# Designing a minibinder against damage-inducible protein DinB from Pseudomonadota

Target sequence: MTNQFEMLARWTAWANERMYQACAGLSSDEYFLARACAFGSIHHTLNHLLATDRIWLGRLSGEGHAIPALDFVVCDDFDSLRTERRAEDERLARIVGAVARNDLNADVNYTSMDGTPQRKPLGLVLSHLFLHHAHHRGQVHALLSQTPVAPPALDVTYFPLG

Starting binder: SPFEDLGLSDDQLERIVEMAMETLDRLERRNGANPYIYNLRRYFDKYKRGEPLSASEADQIRDYIQMFRLI

Here is the predicted structure of the unmutated complex.
């Protein structure tokens, strides 16, 4: 039986491949264009997703992270960012697979970026991880709708369970 | 204070507000015409000067700093 969070990790990798393939169709000008959005461009929104994944996966794995700010740019260019996204999706699937059958009420302990100790239930952290992805992929979808590139269909019911 | 019911010590609040304003400064340098970033920065400036905020302005800066508490 497939664990729900393990399925969501596989879906996330599938969705990211489709989204990055669409972004690969943009001119450099369109990809980097300053737009009225929370992080300023498609490029910066994709970087935010990668940076926050490193934060949360570092917390879930106990390995920590080195992300200094919410708007941190992990990669300056698209090709490097796509390579890092693929590696992070593999890491996401591995770490989620390691924790997904643990007690969902057990605490994840971490220090937030402001230095405050935090305790959150594992189930909440896993839910946040995937909902945060869906949230920002939705933002990229809306930004792509303003370009000549059609945004891809990413609904979880389109994901081949296979 | 728009932040009174958040349960933050004065030191915690100062750090989070500073983080938020630094983030907004960087985002403004990326795109100074972004009205979301411009308006939030202006509302934080009003807060720092002790100027009254509308309920909507207070809600917006309160919501923005909550992102920094979750990460």
């Amino acid at each position: 039986m497939t664990n729900q969070f393990e399925m969501l990790a596989r879906w996330t990798a599938w969705a990211n491949e489709r989204m990055y393939q669409a972004c690969a169709g943009l001119s450099s000008d369109e990809y980097f264009l300053a737009r009225a959005c929370a992080f300023g461009s498609i490029h910066h929104t994709l970087n935010h997703l990668l940076a926050t994944d490193r934060i949360w996966l570092g917390r879930l794995s106990g390995e920590g992270h080195a992300i200094p700010a919410l708007d941190f740019v992990v990669c300056d260019d698209f090709d490097s960012l796509r390579t890092e996204r693929r590696a992070e999706d593999e890491r996401l699937a591995r770490i989620v697979g390691a924790v997904a059958r643990n007690d969902l009420n057990a605490d994840v302990n971490y220090t937030s970026m402001d230095g405050t100790p935090q305790r959150k239930p594992l189930g909440l952290v896993l839910s946040h991880l995937f909902l945060h992805h869906a949230h920002h992929r939705g933002q990229v979808h809306a930004l792509l709708s303003q370009t000549p590139v059609a945004p891809p269909a990413l609904d979880v019911t389109y994901f081949p369970l296979g | 204070s728009p932040f009174e019911d958040l349960g933050l010590s004065d030191d915690q609040l100062e750090r989070i507000v500073e983080m938020a304003m630094e983030t907004l400064d960087r985002l403004e340098r990326r795109n100074g015409a972004n009205p979301y970033i411009y308006n939030l920065r202006r509302y934080f400036d009003k807060y720092k000067r002790g100027e009254p905020l509308s309920a909507s302005e207070a809600d917006q800066i309160r919501d923005y700093i909550q992102m920094f508490r979750l990460i």

All structures and effects on binding described here come from computer modelling of the interface, not from measurement.

1. Binder Arg15 hydrogen-bonds to the backbone of target Asp114, and binder Asn31 rests against target Ala34. What follows from mutating Arg15 to Asn and Asn31 to Phe? Predicted binding is essentially unchanged, so the starting binder remains the current lead. Phe31 spreads over target Ala34, Gly40, Ser41 and His44, while the short Asn15 hardly reaches Asp114. A gain and a loss may be cancelling.

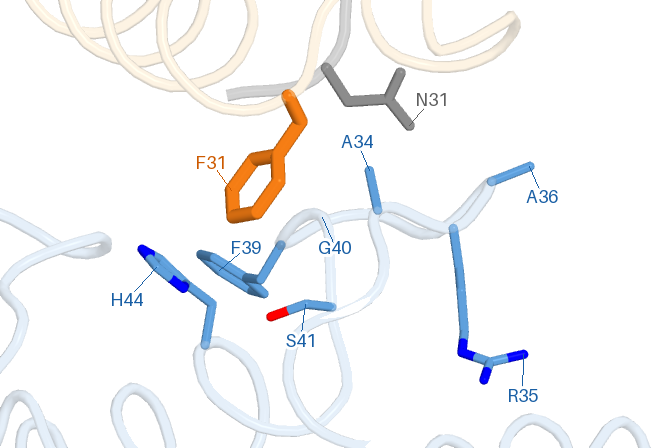
Binder Asn31 to Phe near target Ala34, Gly40, Ser41 and His44, with the old side chain gray, the new one orange and target residues blue. Throughout, dashed lines are the polar contacts of just the one model drawn; only those that persist from model to model count as bonds in the text.

2. In the first helix, binder Met19 lies against target Met113 and Asp114; in the second, Ile37 only grazes target Ala38. How do Met19 to Asn and Ile37 to Met fare together? They are predicted to impair binding and are dropped. The binder has no reliable modelled placement, so new contacts cannot be read. Losing methionine's nonpolar surface is a plausible cause, but either mutation could be responsible.

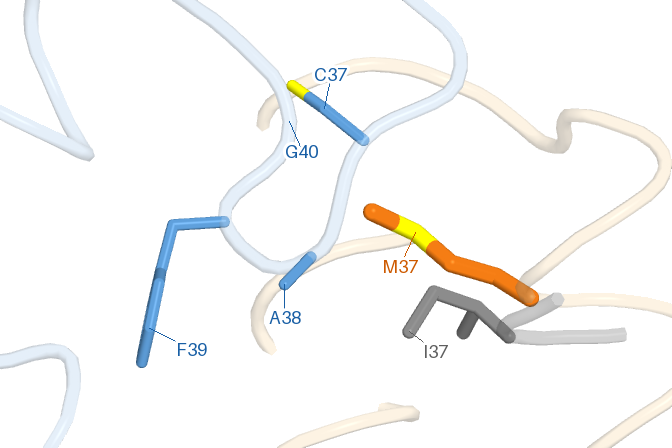
Binder Ile37 to Met beside target Cys37, Ala38 and Phe39.

3. What about Met19 to Ile, at that same Met113 and Asp114 patch, with Met67 to Arg, where the binder's third helix brushes target Leu70? This pair is expected to hurt and is set aside. Placement is again uncertain. Branched isoleucine may fit less well than flexible methionine, or the added charge may be unwelcome.

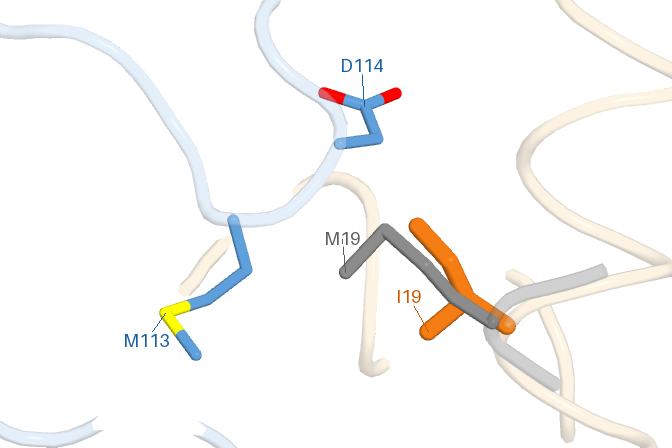
Binder Met19 to Ile next to target Met113 and Asp114.

4. Near the binder's C-terminus, Leu70 makes only glancing contact with target Trp56, Arg59 and Tyr110. What does Leu70 to Asp do? It is predicted to improve binding, and this design becomes the current lead. Asp70 forms a salt bridge with target Lys120, and its backbone hydrogen-bonds to Tyr110. Binder Ile71 loses side-chain contact with target Met113, but trading an underused leucine for a charge pair probably outweighs that.

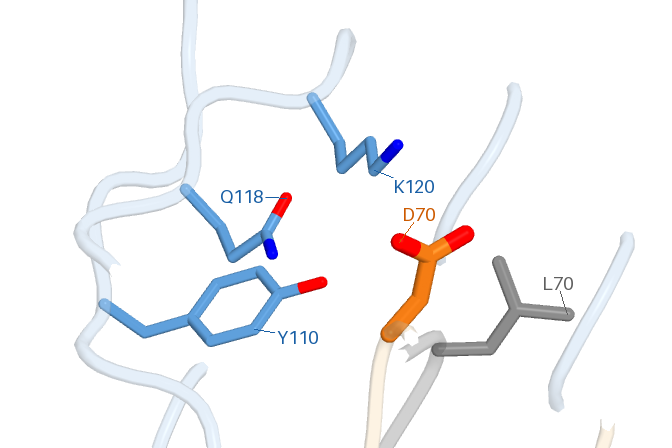
Binder Leu70 to Asp with target Tyr110, Gln118 and Lys120.

5. With binder Asp70 engaging target Lys120 and Tyr110, what is the effect of Asp70 to Gln? The mutation is expected to hurt, so aspartate stays. Gln70 loses both interactions and merely skims target Trp56, Arg59, Tyr110 and His128. Glutamine is neutral and longer, which suggests that being polar is not enough here.

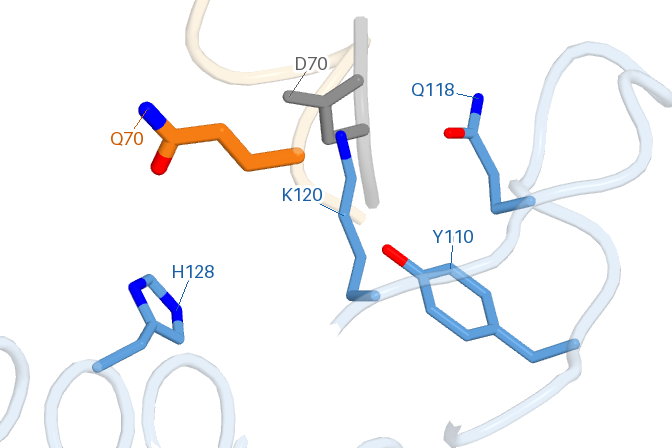
Binder Asp70 to Gln among target Tyr110, Lys120 and His128.

6. Next to the binder's Asp70, which pairs with target Lys120, Ile71 nestles against target Ile55, Trp56 and Leu70. How does the design respond to Asp70 to Glu with Ile71 to Leu? These mutations are predicted to impair binding, and neither is kept. Glu70 misses Lys120 despite its charge. Leu71 retains the backbone hydrogen bonds to target Arg59 and Met113 but exchanges Ile55 and Trp56 for Thr52 and Met113. Length and shape appear to matter, though the two effects cannot be separated.

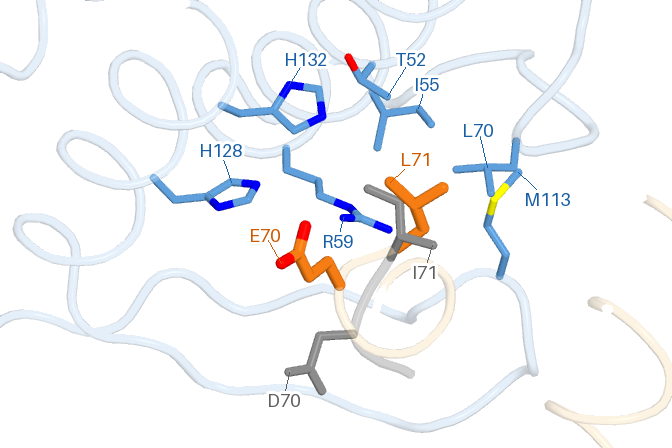
Binder Asp70 to Glu and Ile71 to Leu near target Thr52, Ile55, Arg59, Leu70 and Met113.

7. Binder Met19 covers target Met113 and Asp114. What happens with Met19 to Tyr alone? Tyrosine is expected to hurt, and the current lead stands. The ring touches Met113 but not Asp114, and binder Asp70 loses its hydrogen bond to target Tyr110. A rigid, bulky side chain may shift the binder where methionine can bend to fit.

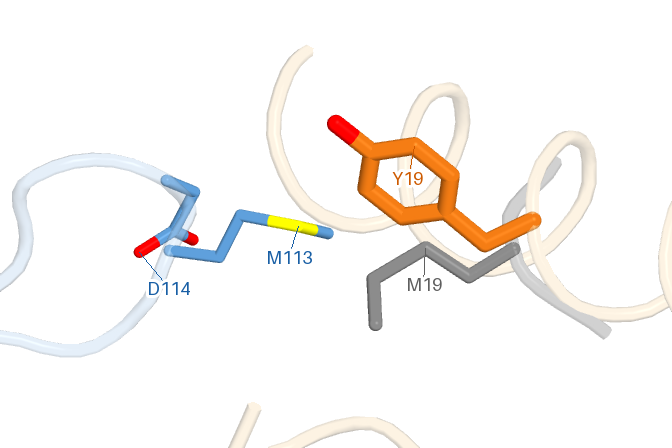
Binder Met19 to Tyr against target Met113 and Asp114.

8. Binder Arg69 sits at the fringe of target Ser112, Asp114 and Gln118. What comes of Arg69 to Tyr together with Met19 to Glu, at the Met113 and Asp114 contact? The pair is predicted to impair binding severely and is discarded. No dependable arrangement of the complex emerges. Repulsion is a reasonable guess, since an acid arrives near Asp114 as a positive charge leaves, but neither mutation is tested alone.

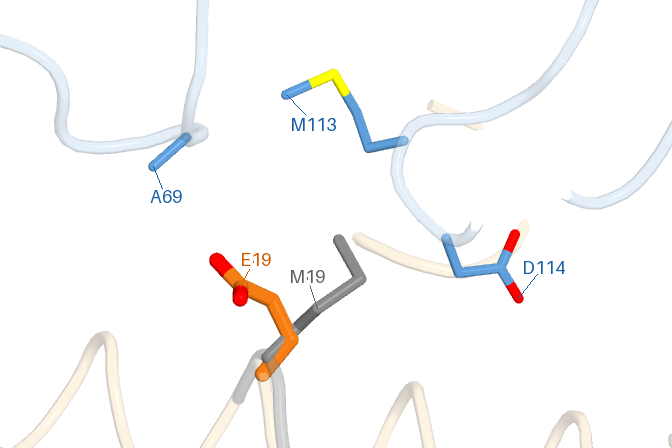
Binder Met19 to Glu near target Ala69, Met113 and Asp114.

9. Binder Arg30 leans on target His44 and forms a salt bridge with Asp71, while binder Ile71 occupies the nonpolar patch of target Ile55, Trp56 and Leu70. How do Arg30 to Ala and Ile71 to Glu compare? Together they are expected to hurt, so both are rejected. Ala30 scarcely reaches His44. Glu71 hydrogen-bonds to target His48 and His132 but gives up Ile55, Trp56 and the backbone bonds to Arg59 and Met113. The new polar contacts apparently cannot repay the losses at both sites.

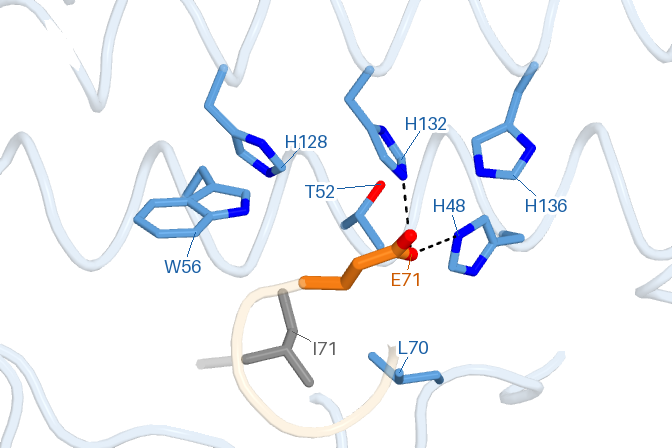
Binder Ile71 to Glu among target His48, Trp56, Leu70 and His132.

10. Binder Glu18 has no lasting contact with the target, and Leu27 presses against target Phe39. What results from Glu18 to Ala plus Leu27 to Ile? The combination is predicted to improve binding, and both mutations enter the current lead. Ala18 still has no steady partner, and Ile27 still meets Phe39, so the contacts do not explain the gain. Alanine's preference for helices or a subtly better isoleucine fit could contribute.

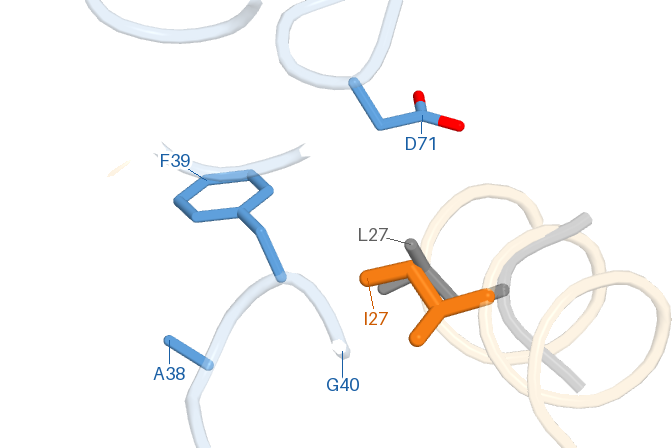
Binder Leu27 to Ile beside target Phe39 and Asp71.

11. Early in the first helix, binder Gln12 hydrogen-bonds to target Thr116. What does Gln12 to Arg bring? It is expected to help and is carried forward. Arg12 preserves the Thr116 bond, lies along both Thr116 and Asp114, and adds a salt bridge to Asp114. Its reach and positive charge probably suit this acidic spot on the target loop.

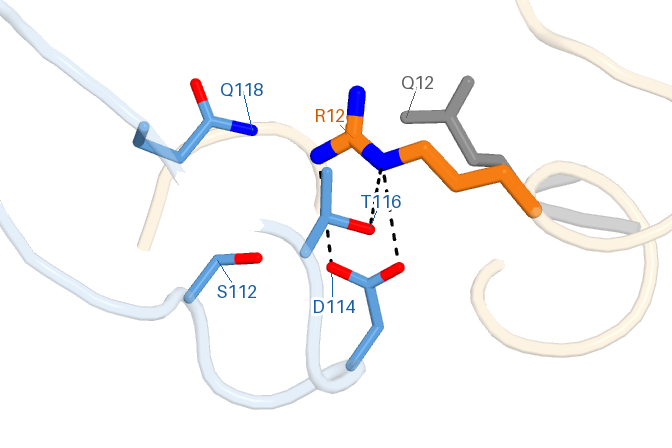
Binder Gln12 to Arg with target Asp114 and Thr116.

12. Binder Arg30 contacts target His44 and Asp71, and binder Met67 now rests on target Leu70. Where do Arg30 to Tyr and Met67 to Asp leave the design? Predicted binding holds about level, and the current lead is retained. Tyr30 gives up Asp71 but hydrogen-bonds to target His43 and Asp76, with its ring against His43, His44 and Val73. Asp67 largely loses touch with Leu70, which might offset any benefit from the tyrosine.

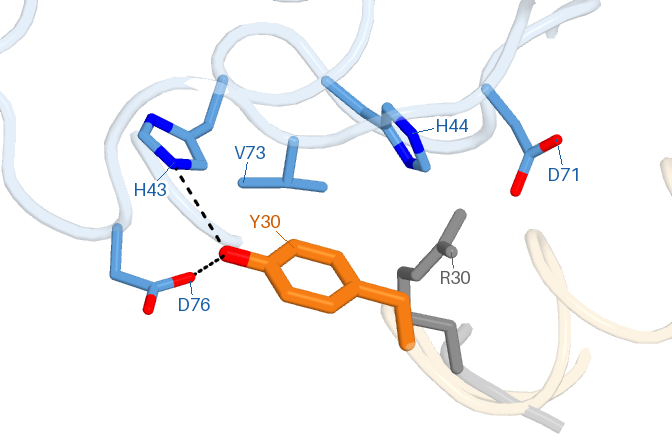
Binder Arg30 to Tyr near target His43, His44, Asp71, Val73 and Asp76.

13. Suppose Arg30 to Tyr, again replacing the contacts with target His44 and Asp71, is paired with Asn34 to Thr, in the binder loop touching target Ala36. What then? This pairing is predicted to improve binding and becomes the current lead. Tyr30 finds the same partners as in design 12, and Thr34 settles against target Ala34 and Arg35. Hydrogen bonds also appear from binder Thr23 to target Asp71, and from binder Asn31 and Tyr64 to the backbone of target Gly40 and Ala38, respectively. The difference from design 12 could reflect gaining Thr34, keeping Met67, or both.

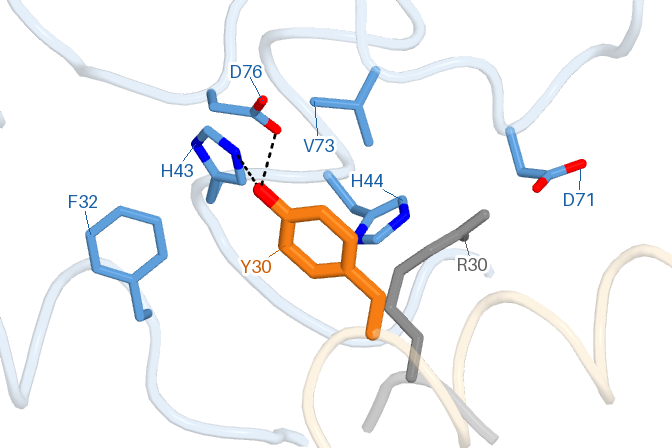
Binder Arg30 to Tyr among target Phe32, His43, His44, Val73 and Asp76.

14. Binder Thr23 touches and hydrogen-bonds to target Asp71. How does Thr23 to Asn perform? It is expected to hurt, and threonine is kept. Asn23 bonds to the backbone of Asp71 instead, while the bonds from binder Asn31 to target Gly40 and from binder Tyr64 to target Ala38 disappear. The compact threonine may seat the binder better against these loops.

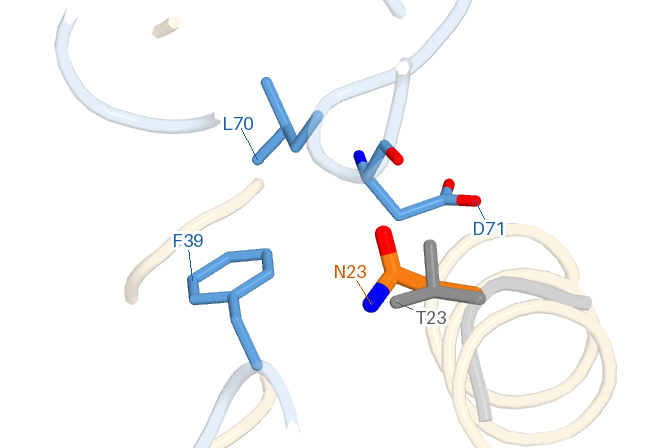
Binder Thr23 to Asn by target Phe39, Leu70 and Asp71.

15. In the third helix, binder Tyr64 lies against target Ala38 and hydrogen-bonds to its backbone. What is the consequence of Tyr64 to Lys? The mutation is predicted to impair binding sharply and is not adopted. Lys64 makes little contact with Ala38. Binder Thr23 also loses its bond to target Asp71, and binder Tyr30 lets go of target His43. These wider losses suggest that the ring and its hydroxyl help position the whole binder.

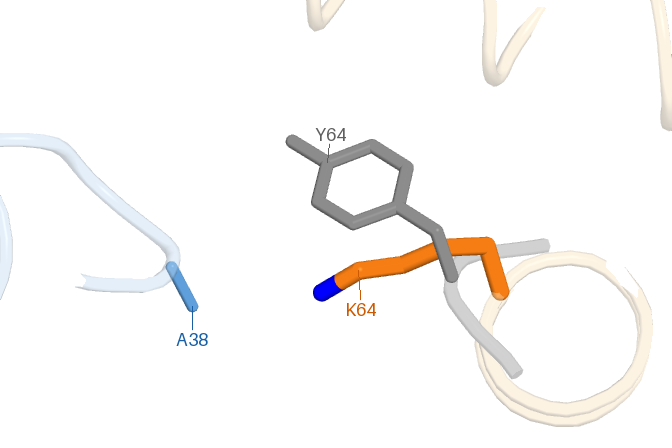
Binder Tyr64 to Lys beside target Ala38.

16. Binder Ala55, at the start of the third helix, makes no consistent target contact. What does Ala55 to Pro change? It is expected to make little difference to binding, so the current lead stays. Pro55 is likewise clear of the target, and proline is often tolerated in a helix's first turn.

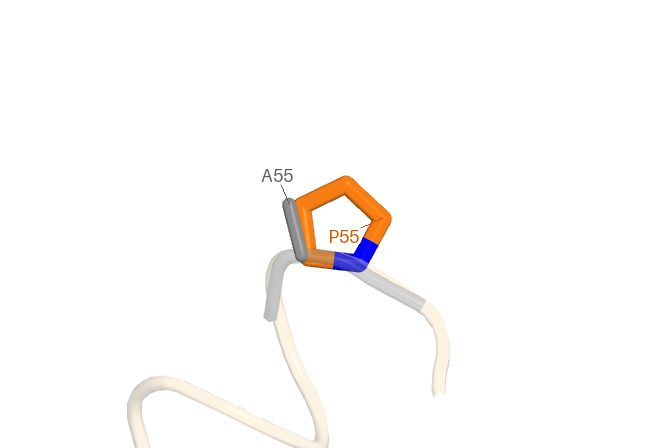
Binder Ala55 to Pro, with no target residue close enough to draw.

Design 13 is the best overall, with a confidently modelled interface and predicted binding far better than at the start. It carries Gln12 to Arg, Glu18 to Ala, Leu27 to Ile, Arg30 to Tyr, Asn34 to Thr and Leu70 to Asp.

Final binder: SPFEDLGLSDDRLERIVAMAMETLDRIERYNGATPYIYNLRRYFDKYKRGEPLSASEADQIRDYIQMFRDI

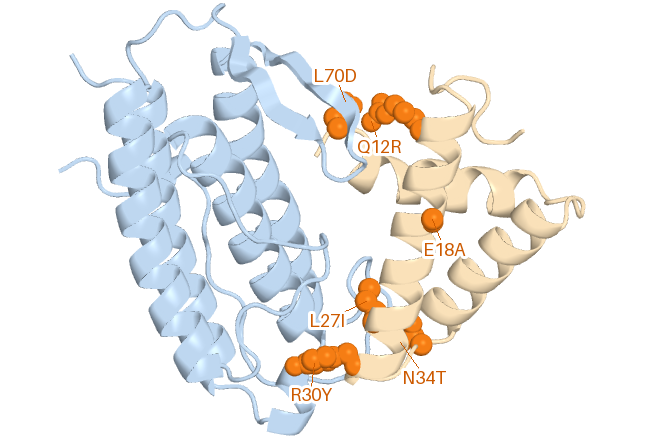
The whole final complex, with the target pale blue, the binder pale orange and side chains that differ from the start as orange spheres.

Along the binder's first helix, the predictions favor arginines at 12 and 15 facing target Asp114 and Thr116, flexible Met19 over target Met113, and compact Thr23 with Arg26 at target Asp71. Nonpolar Ile27 meets target Phe39, and Tyr30, favored in combination with Thr34, covers target His43 and His44. Further along the binder, they favor aromatic Tyr64 at target Ala38, short, acidic Asp70 at target Lys120, and branched, nonpolar Ile71 against target Ile55, Trp56 and Leu70. They argue against tyrosine at binder position 19, asparagine at 23, glutamine at 70 and especially lysine at 64. Other replacements for Met19, glutamate at 70, and leucine or glutamate at 71 also look unfavorable, though these appear only in paired mutations.